The target is a signal transduction histidine kinase internal region domain-containing protein from Bacteroidota, and the sequence here may be just one domain of it. Its site is mostly helical, with nonpolar patches flanking a polar, charged center.

Target sequence: MAGELKFAETYVRLQQTRFERGLLVNFLVPEEYYHRKIAPVTLQNMIENAIKHNIIDEESPLEIDIYSEDDYIVVRNNLQKKNFVETSNRQGLNNLQSLYHYLSDRAVEIEENKNYFMVKIPLL

Starting design, a 67-residue minibinder: NSDDDDDEEAEELISIFRRWERPQLEDLRRLGDLNYGSELVEIVIALLKERYGELIDLIRRRRRERR

This is the structural model for those sequences.
Amino acid sequence: MAGELKFAETYVRLQQTRFERGLLVNFLVPEEYYHRKIAPVTLQNMIENAIKHNIIDEESPLEIDIYSEDDYIVVRNNLQKKNFVETSNRQGLNNLQSLYHYLSDRAVEIEENKNYFMVKIPLL
Amino acid sequence: NSDDDDDEEAEELISIFRRWERPQLEDLRRLGDLNYGSELVEIVIALLKERYGELIDLIRRRRRERR
């Protein structure tokens, strides 16, 4: 977990060099979860998916929360859908869902409503 | 038969994530060019390669465990 969080934080710092205050990411995973495991590149790919499918603007920032809940890591963002939609958020996540079906007895869970898009990743 | 199905699924996943890695590295290199050779870009590139390598190792380890 700690290595994946560190990578995700570094990736966010890079993305913030171009999006500045339009991209806000809150890392809210407690240290007690740092020894738990998720597949490598999970967080980076979910952050990339959120950036790709949402408007990012300093007046209307994209906010991403990364936190833990029970035996899951949760990545949630506000919905600021682009006027042009090339592909769905699900295509970016299909590969992760397939990966976690192979790695775990528990599945990736996805929830979308008018306010947010949320993905729950089972801890390994 | 289930061993063959597990091997095929693992190899498909490895192939998928190797194909995902390449364009991500390419995009990061372009960001480096725009950011005048930022050290941060090089750090992210190195970490991305390491994390994909660890992912492939994880898939292979799980394949052995499921046998």

Two binder helices lie across the site, reaching from target Phe7 and Leu14, past Asn45 and Glu48, to Leu99 and Tyr102. All structures and binding outcomes here are computed, not measured. Edits are always to the binder, and each variant is made from and compared with the template, the best design so far.

Does the Asn35→Gln/Arg51→Lys variant hold on to the target more tightly?

Prediction: Seemingly yes. Neither residue at position 35 makes steady target contact here. Lys51, in the second helix, keeps arginine's salt bridge to target Glu4 and its packing against Phe7 and Pro40. Elsewhere, binder Leu48 gains contact with target Gln44, while binder Trp20 and Gln24 lose some contacts. These shifts do not clearly explain the gain, and neither edit can be credited alone. Both enter the template.

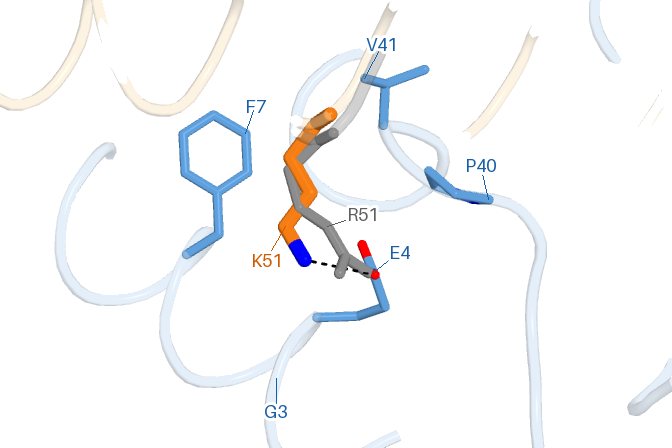
Arg51→Lys near target Glu4, Phe7 and Pro40, with the old side chain gray, the new one orange and target residues blue. Only one of the repeated predictions is pictured each time, with dashes for its possible hydrogen bonds; the text goes by what most predictions agree on, which may be fewer bonds.

How does the Asp6→Asn/Val41→Met variant stack up against the template on binding?

Prediction: Far behind it, with no reliable placement on the target. Binder Asp6 only grazes target Tyr102, whereas binder Val41 rests against target Leu14. A longer methionine may not fit there, though the paired edits leave the cause open.

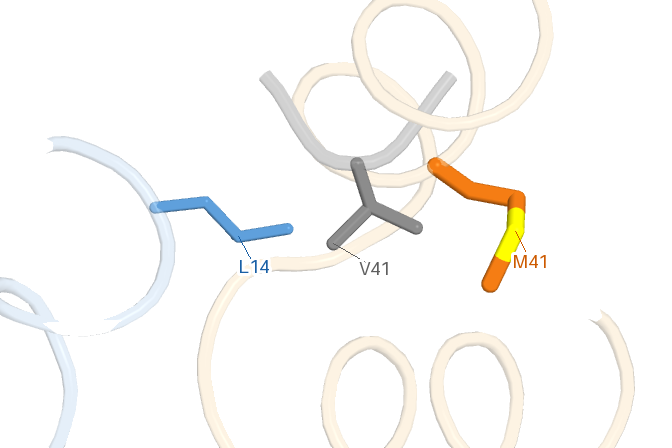
Val41→Met beside target Leu14, overlaid on the template's pose.

Tighter or looser binding after Trp20→Arg?

Prediction: Much looser, and the binding pose becomes uncertain. In the template's first helix, Trp20 lies against target Gly92 and hydrogen-bonds to Asn45. Glycine leaves room for a broad, flat ring, which a flexible, charged arginine probably cannot replace.

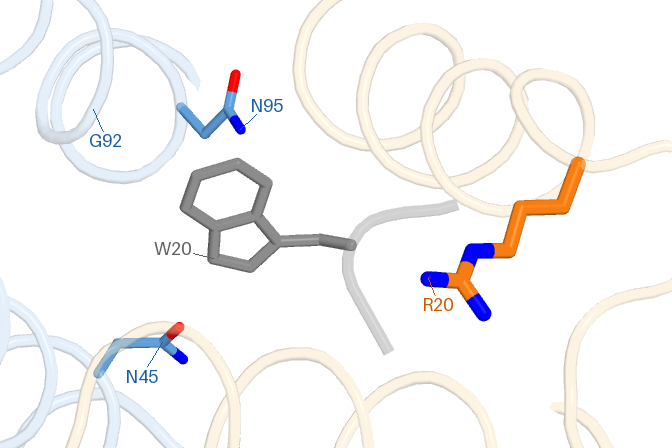
Trp20→Arg near target Asn45, Gly92 and Asn95, overlaid on the template's pose.

Could Lys51→Tyr/Glu54→Val cost the binder some of its grip on the target?

Prediction: Yes, a great deal, and no convincing complex emerges. Tyrosine cannot reproduce the salt bridge from Lys51 to target Glu4. Binder Glu54 touches target Pro40 but also lies near Glu4, so valine would remove a possible repulsion. Any such relief is apparently outweighed, perhaps by the missing positive charge or by valine's poor suitability for helices.

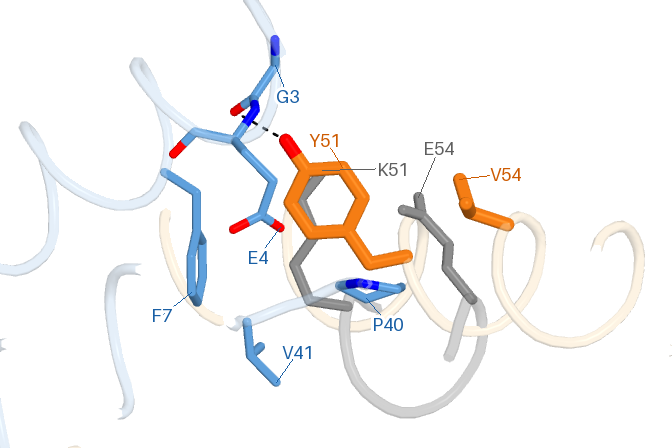
Lys51→Tyr/Glu54→Val near target Glu4, Phe7 and Pro40.

Does Tyr36→Lys/Arg66→Tyr improve binding, or is it a liability?

Prediction: It's a liability. Tyr36, in the binder's loop, leans on target Arg18, while Arg66, near the binder's end, packs against target Tyr102 and hydrogen-bonds to its backbone. Neither replacement keeps a steady contact, and Arg18 may repel the lysine. New contacts from binder Gln24 and Ile59 do not appear to compensate.

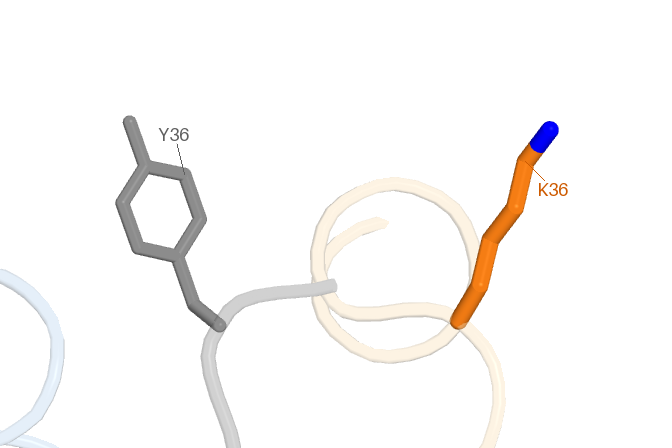
Tyr36→Lys, with the template overlaid on the variant's pose and no target residue near enough to draw.

Is there any binding benefit from Gln24→Tyr?

Prediction: None. It's a large liability. Binder Gln24 hydrogen-bonds to target Gln44 and lies against Glu48. Tyrosine still touches Glu48 and hydrogen-bonds to it and Asn45 instead, while binder Leu48 loses contact with target Gln44. The ring may be too bulky for this polar center, but the contacts alone do not explain so large a drop.

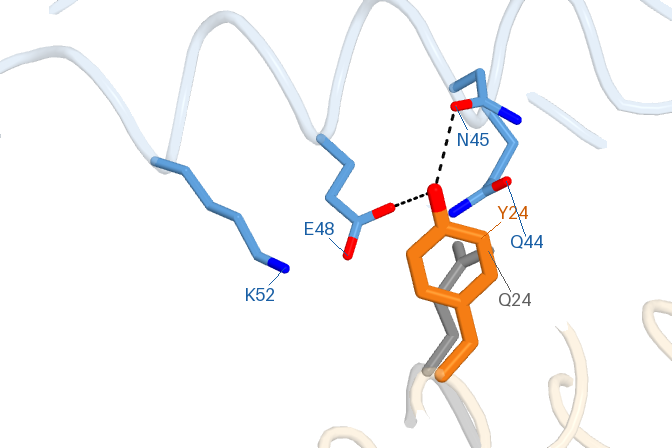
Gln24→Tyr among target Gln44, Asn45, Glu48 and Lys52.

Does the Leu40→Phe/Val44→Met variant hold on to the target more tightly?

Prediction: Seemingly not; its grip loosens sharply and its pose is unreliable. In the template, binder Leu40 meets target Arg13 and Leu14, and binder Val44 nestles among target Thr10, Tyr11 and Leu14. Both replacements are larger, so crowding against this target helix is plausible, from either or both.

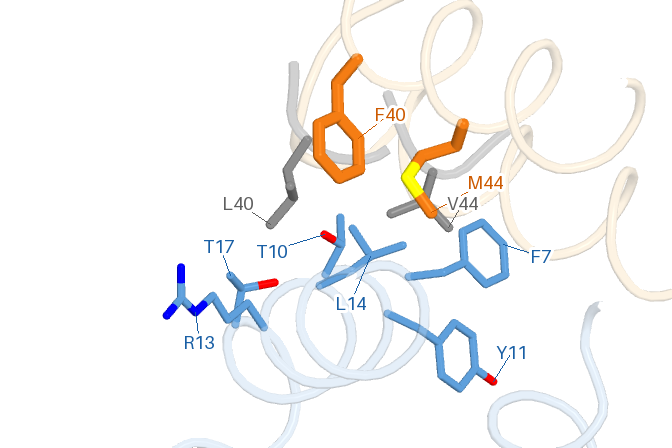
Leu40→Phe/Val44→Met facing target Thr10, Tyr11, Arg13 and Leu14.

How does the Gln24→Tyr/Leu58→Ile variant stack up against the template on binding?

Prediction: Far behind it. This time Tyr24 lies against target Glu48 without hydrogen-bonding to the target. Ile58 keeps leucine's contact with target Leu103 and trades Ala39 for Pro40. Tyr24 alone already gives a large drop, so this says little about isoleucine. In both Tyr24 variants, binder positions 24 and 48 lose their contacts with target Gln44.

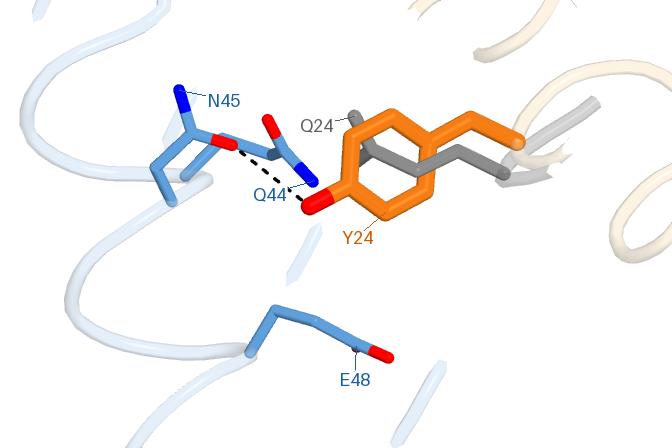
Gln24→Tyr beside target Gln44, Asn45 and Glu48.

Tighter or looser binding after Val41→Ala/Arg66→Asp?

Prediction: Much looser, with no dependable pose. Alanine offers less surface to target Leu14 than valine does, and aspartate cannot donate arginine's side-chain hydrogen bond to the backbone of target Tyr102. Both larger and smaller residues at binder position 41 accompany a steep fall, suggesting a close fit, although neither is tested alone.

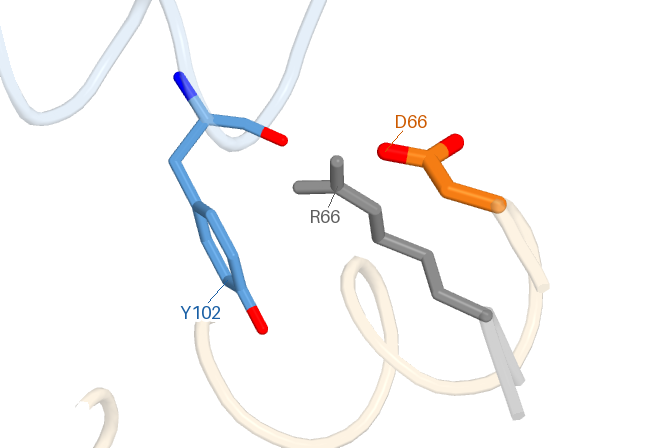
Arg66→Asp near target Tyr102, overlaid on the template's pose.

Could Leu48→Val cost the binder some of its grip on the target?

Prediction: No, the grip stays about as before. Binder Leu48 touches target Phe7 and Gln44, and the shorter valine keeps only Phe7. Binder Trp20 and Gln24 gain contacts with target Asn45, perhaps offsetting losses elsewhere. Losing this Gln44 contact is therefore unlikely to explain the Tyr24 results by itself. The template keeps leucine.

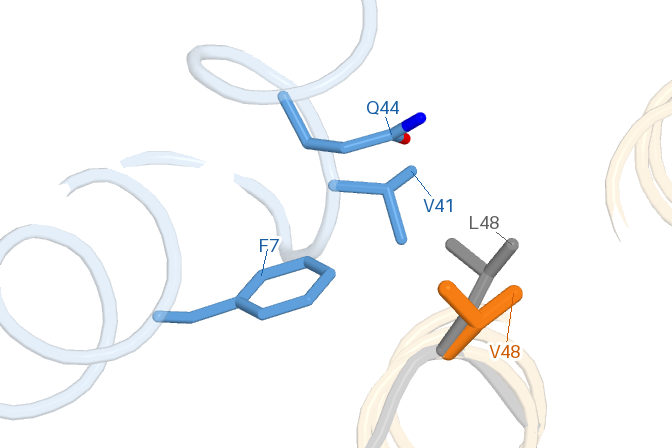
Leu48→Val near target Phe7, Val41 and Gln44.

Does Arg66→Leu improve binding, or is it a liability?

Prediction: Neither; it's about neutral. Leucine still packs against target Tyr102 but gives up the backbone hydrogen bond, which binder Arg62 now supplies. Position 66 thus seems not to need a positive charge, and its loss alone is unlikely to explain the Tyr66 and Asp66 variants. Arg66 stays in the template.

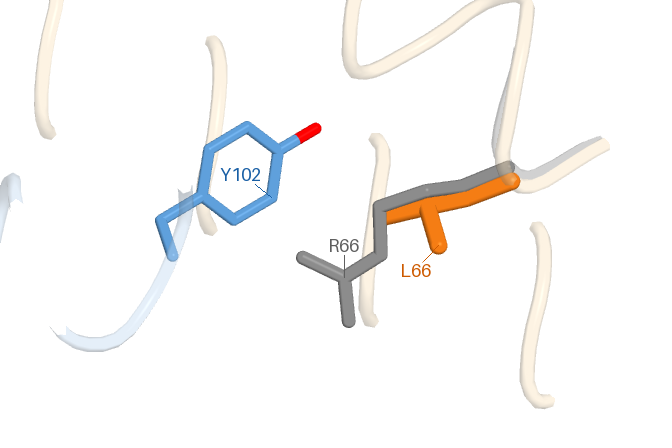
Arg66→Leu beside target Tyr102.

Is there any binding benefit from Gly37→Val?

Prediction: None. It's a severe liability, leaving the pose in doubt. Gly37, in the binder's loop, only brushes target Leu14 and Thr17. Glycine allows backbone angles that valine resists, so the edit may distort the turn between the helices or crowd the target.

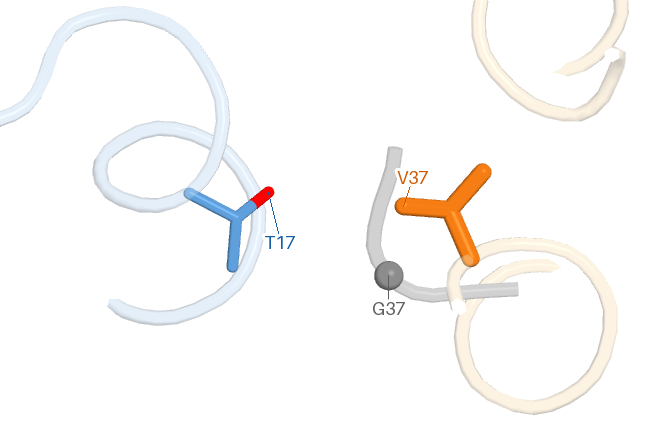
Gly37→Val near target Thr17, overlaid on the template's pose.

Does the Asp6→Pro/Val44→Ile variant hold on to the target more tightly?

Prediction: Seemingly not; its grip loosens greatly. Pro6 has no steady target contact, and Ile44 touches target Thr10, Tyr11 and Leu14 just as valine does. Binder Trp20 gains contacts, but binder Gln24 and Leu48 lose target Gln44, and binder Leu47 loses target Thr10. The extra bulk may nudge the second helix, or proline may disturb the first.

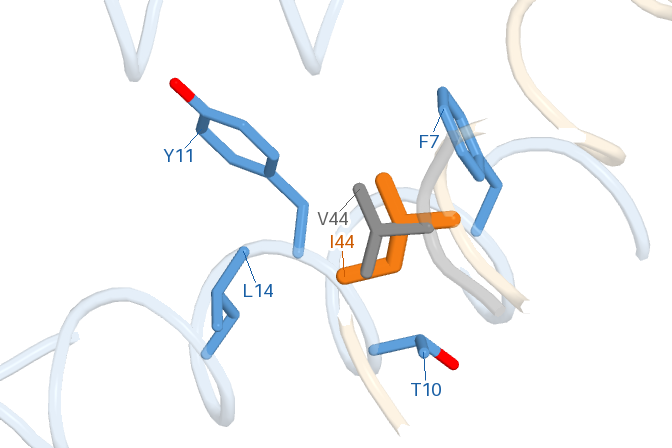
Val44→Ile among target Phe7, Thr10, Tyr11 and Leu14.

How does the Leu31→Gln/Leu55→Trp variant stack up against the template on binding?

Prediction: Far behind it, without a trustworthy pose. Binder Leu31 packs against target Arg18, and binder Leu55 sits between target Pro40 and Leu99. Glutamine makes the first spot polar, and tryptophan may overfill the second. Either could be responsible.

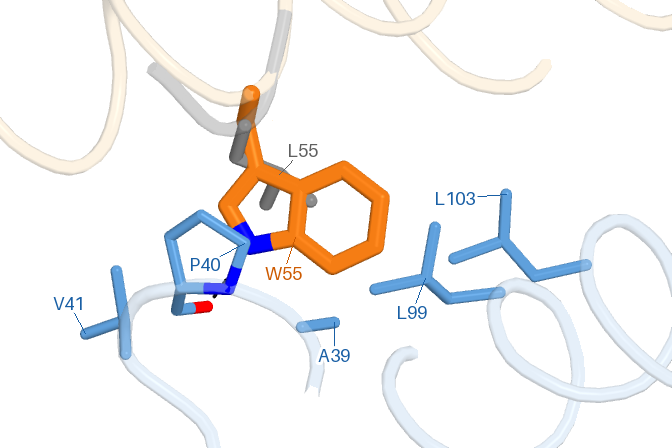
Leu55→Trp near target Pro40, Leu99 and Leu103.

Tighter or looser binding after Pro23→Arg?

Prediction: Tighter. Pro23, in the binder's first helix, has no steady target contact, whereas arginine reaches target Glu48 and forms a salt bridge, despite the positive target Lys52 nearby. Binder Gln24 switches its hydrogen bonding from target Gln44 to Asn45 and Glu48. The new charge pair probably helps, and removing proline may also steady the helix. Arg23 joins the template.

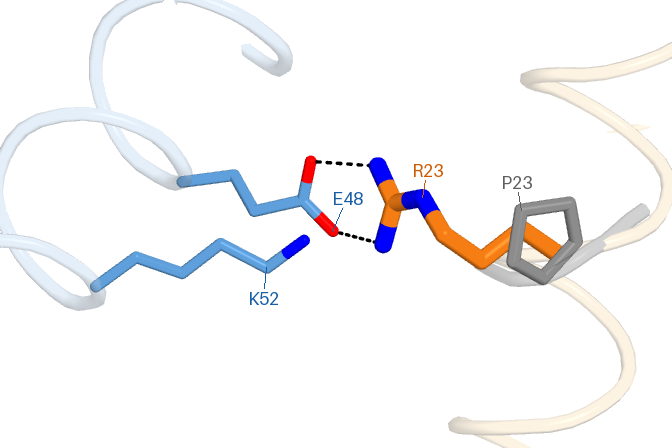
Pro23→Arg near target Glu48 and Lys52.

Could Arg62→Lys cost the binder some of its grip on the target?

Prediction: No, the grip stays much as before. Lysine preserves arginine's packing against target Tyr102 and Leu103 but lacks its hydrogen bond to the Tyr102 backbone. Binder Gln35 also loses a hydrogen bond to target Thr17 that the current template makes. Neither bond appears essential. The template keeps Arg62.

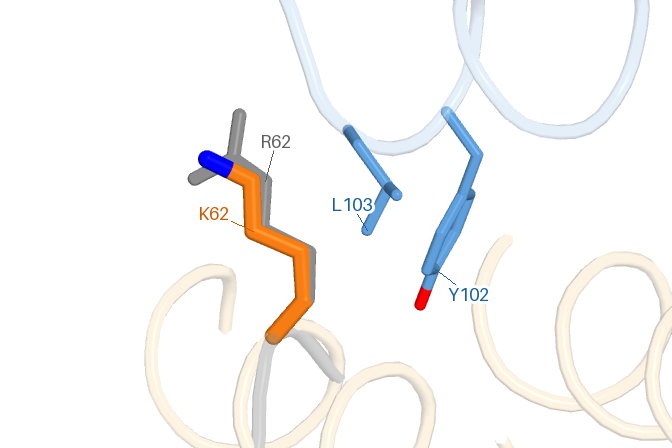
Arg62→Lys beside target Tyr102 and Leu103.

The best design overall carries Pro23→Arg/Asn35→Gln/Arg51→Lys. It is predicted to bind far better than the starting design, and its interface is modelled with confidence.

Final sequence: NSDDDDDEEAEELISIFRRWERRQLEDLRRLGDLQYGSELVEIVIALLKEKYGELIDLIRRRRRERR

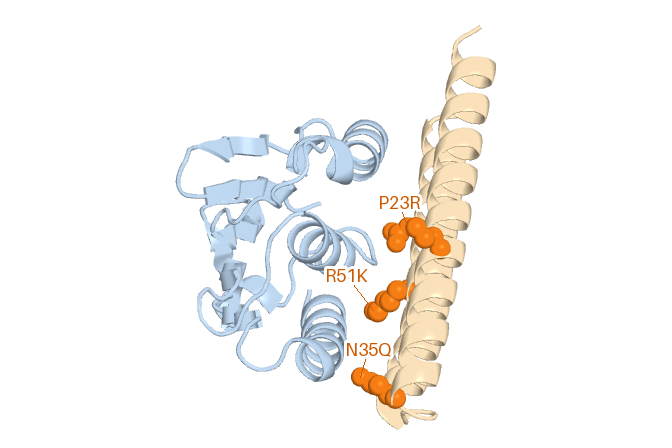
The final complex, with the target pale blue, the binder pale orange and side chains that differ from the start as orange spheres.

The predictions favor a binder that covers the target's nonpolar patches with closely fitting side chains. Binder Leu40, Val41 and Val44 meet the surface around target Leu14, and Leu47 and Leu48 cover target Phe7, with valine tolerated at 48. Binder Leu13, Phe17, Leu55, Leu58 and Ile59 cover the patch around target Leu99, Tyr102 and Leu103, though most of these are untested. In the center, the predictions favor tryptophan at binder position 20, glutamine at 24 and arginine at 23, paired with target Glu48. Lysine at binder position 51 supplies a positive partner for target Glu4, and glycine suits the loop at 37. Positions 62 and 66 are more forgiving, accepting lysine and leucine respectively, both of which still pack against target Tyr102.

The clearest edits to avoid are Trp20→Arg, Gln24→Tyr and Gly37→Val. The predictions also caution against enlarging binder residues 40, 44 or 55, resizing 41, making 31 polar or removing the charge at 51, although that evidence comes only from paired edits.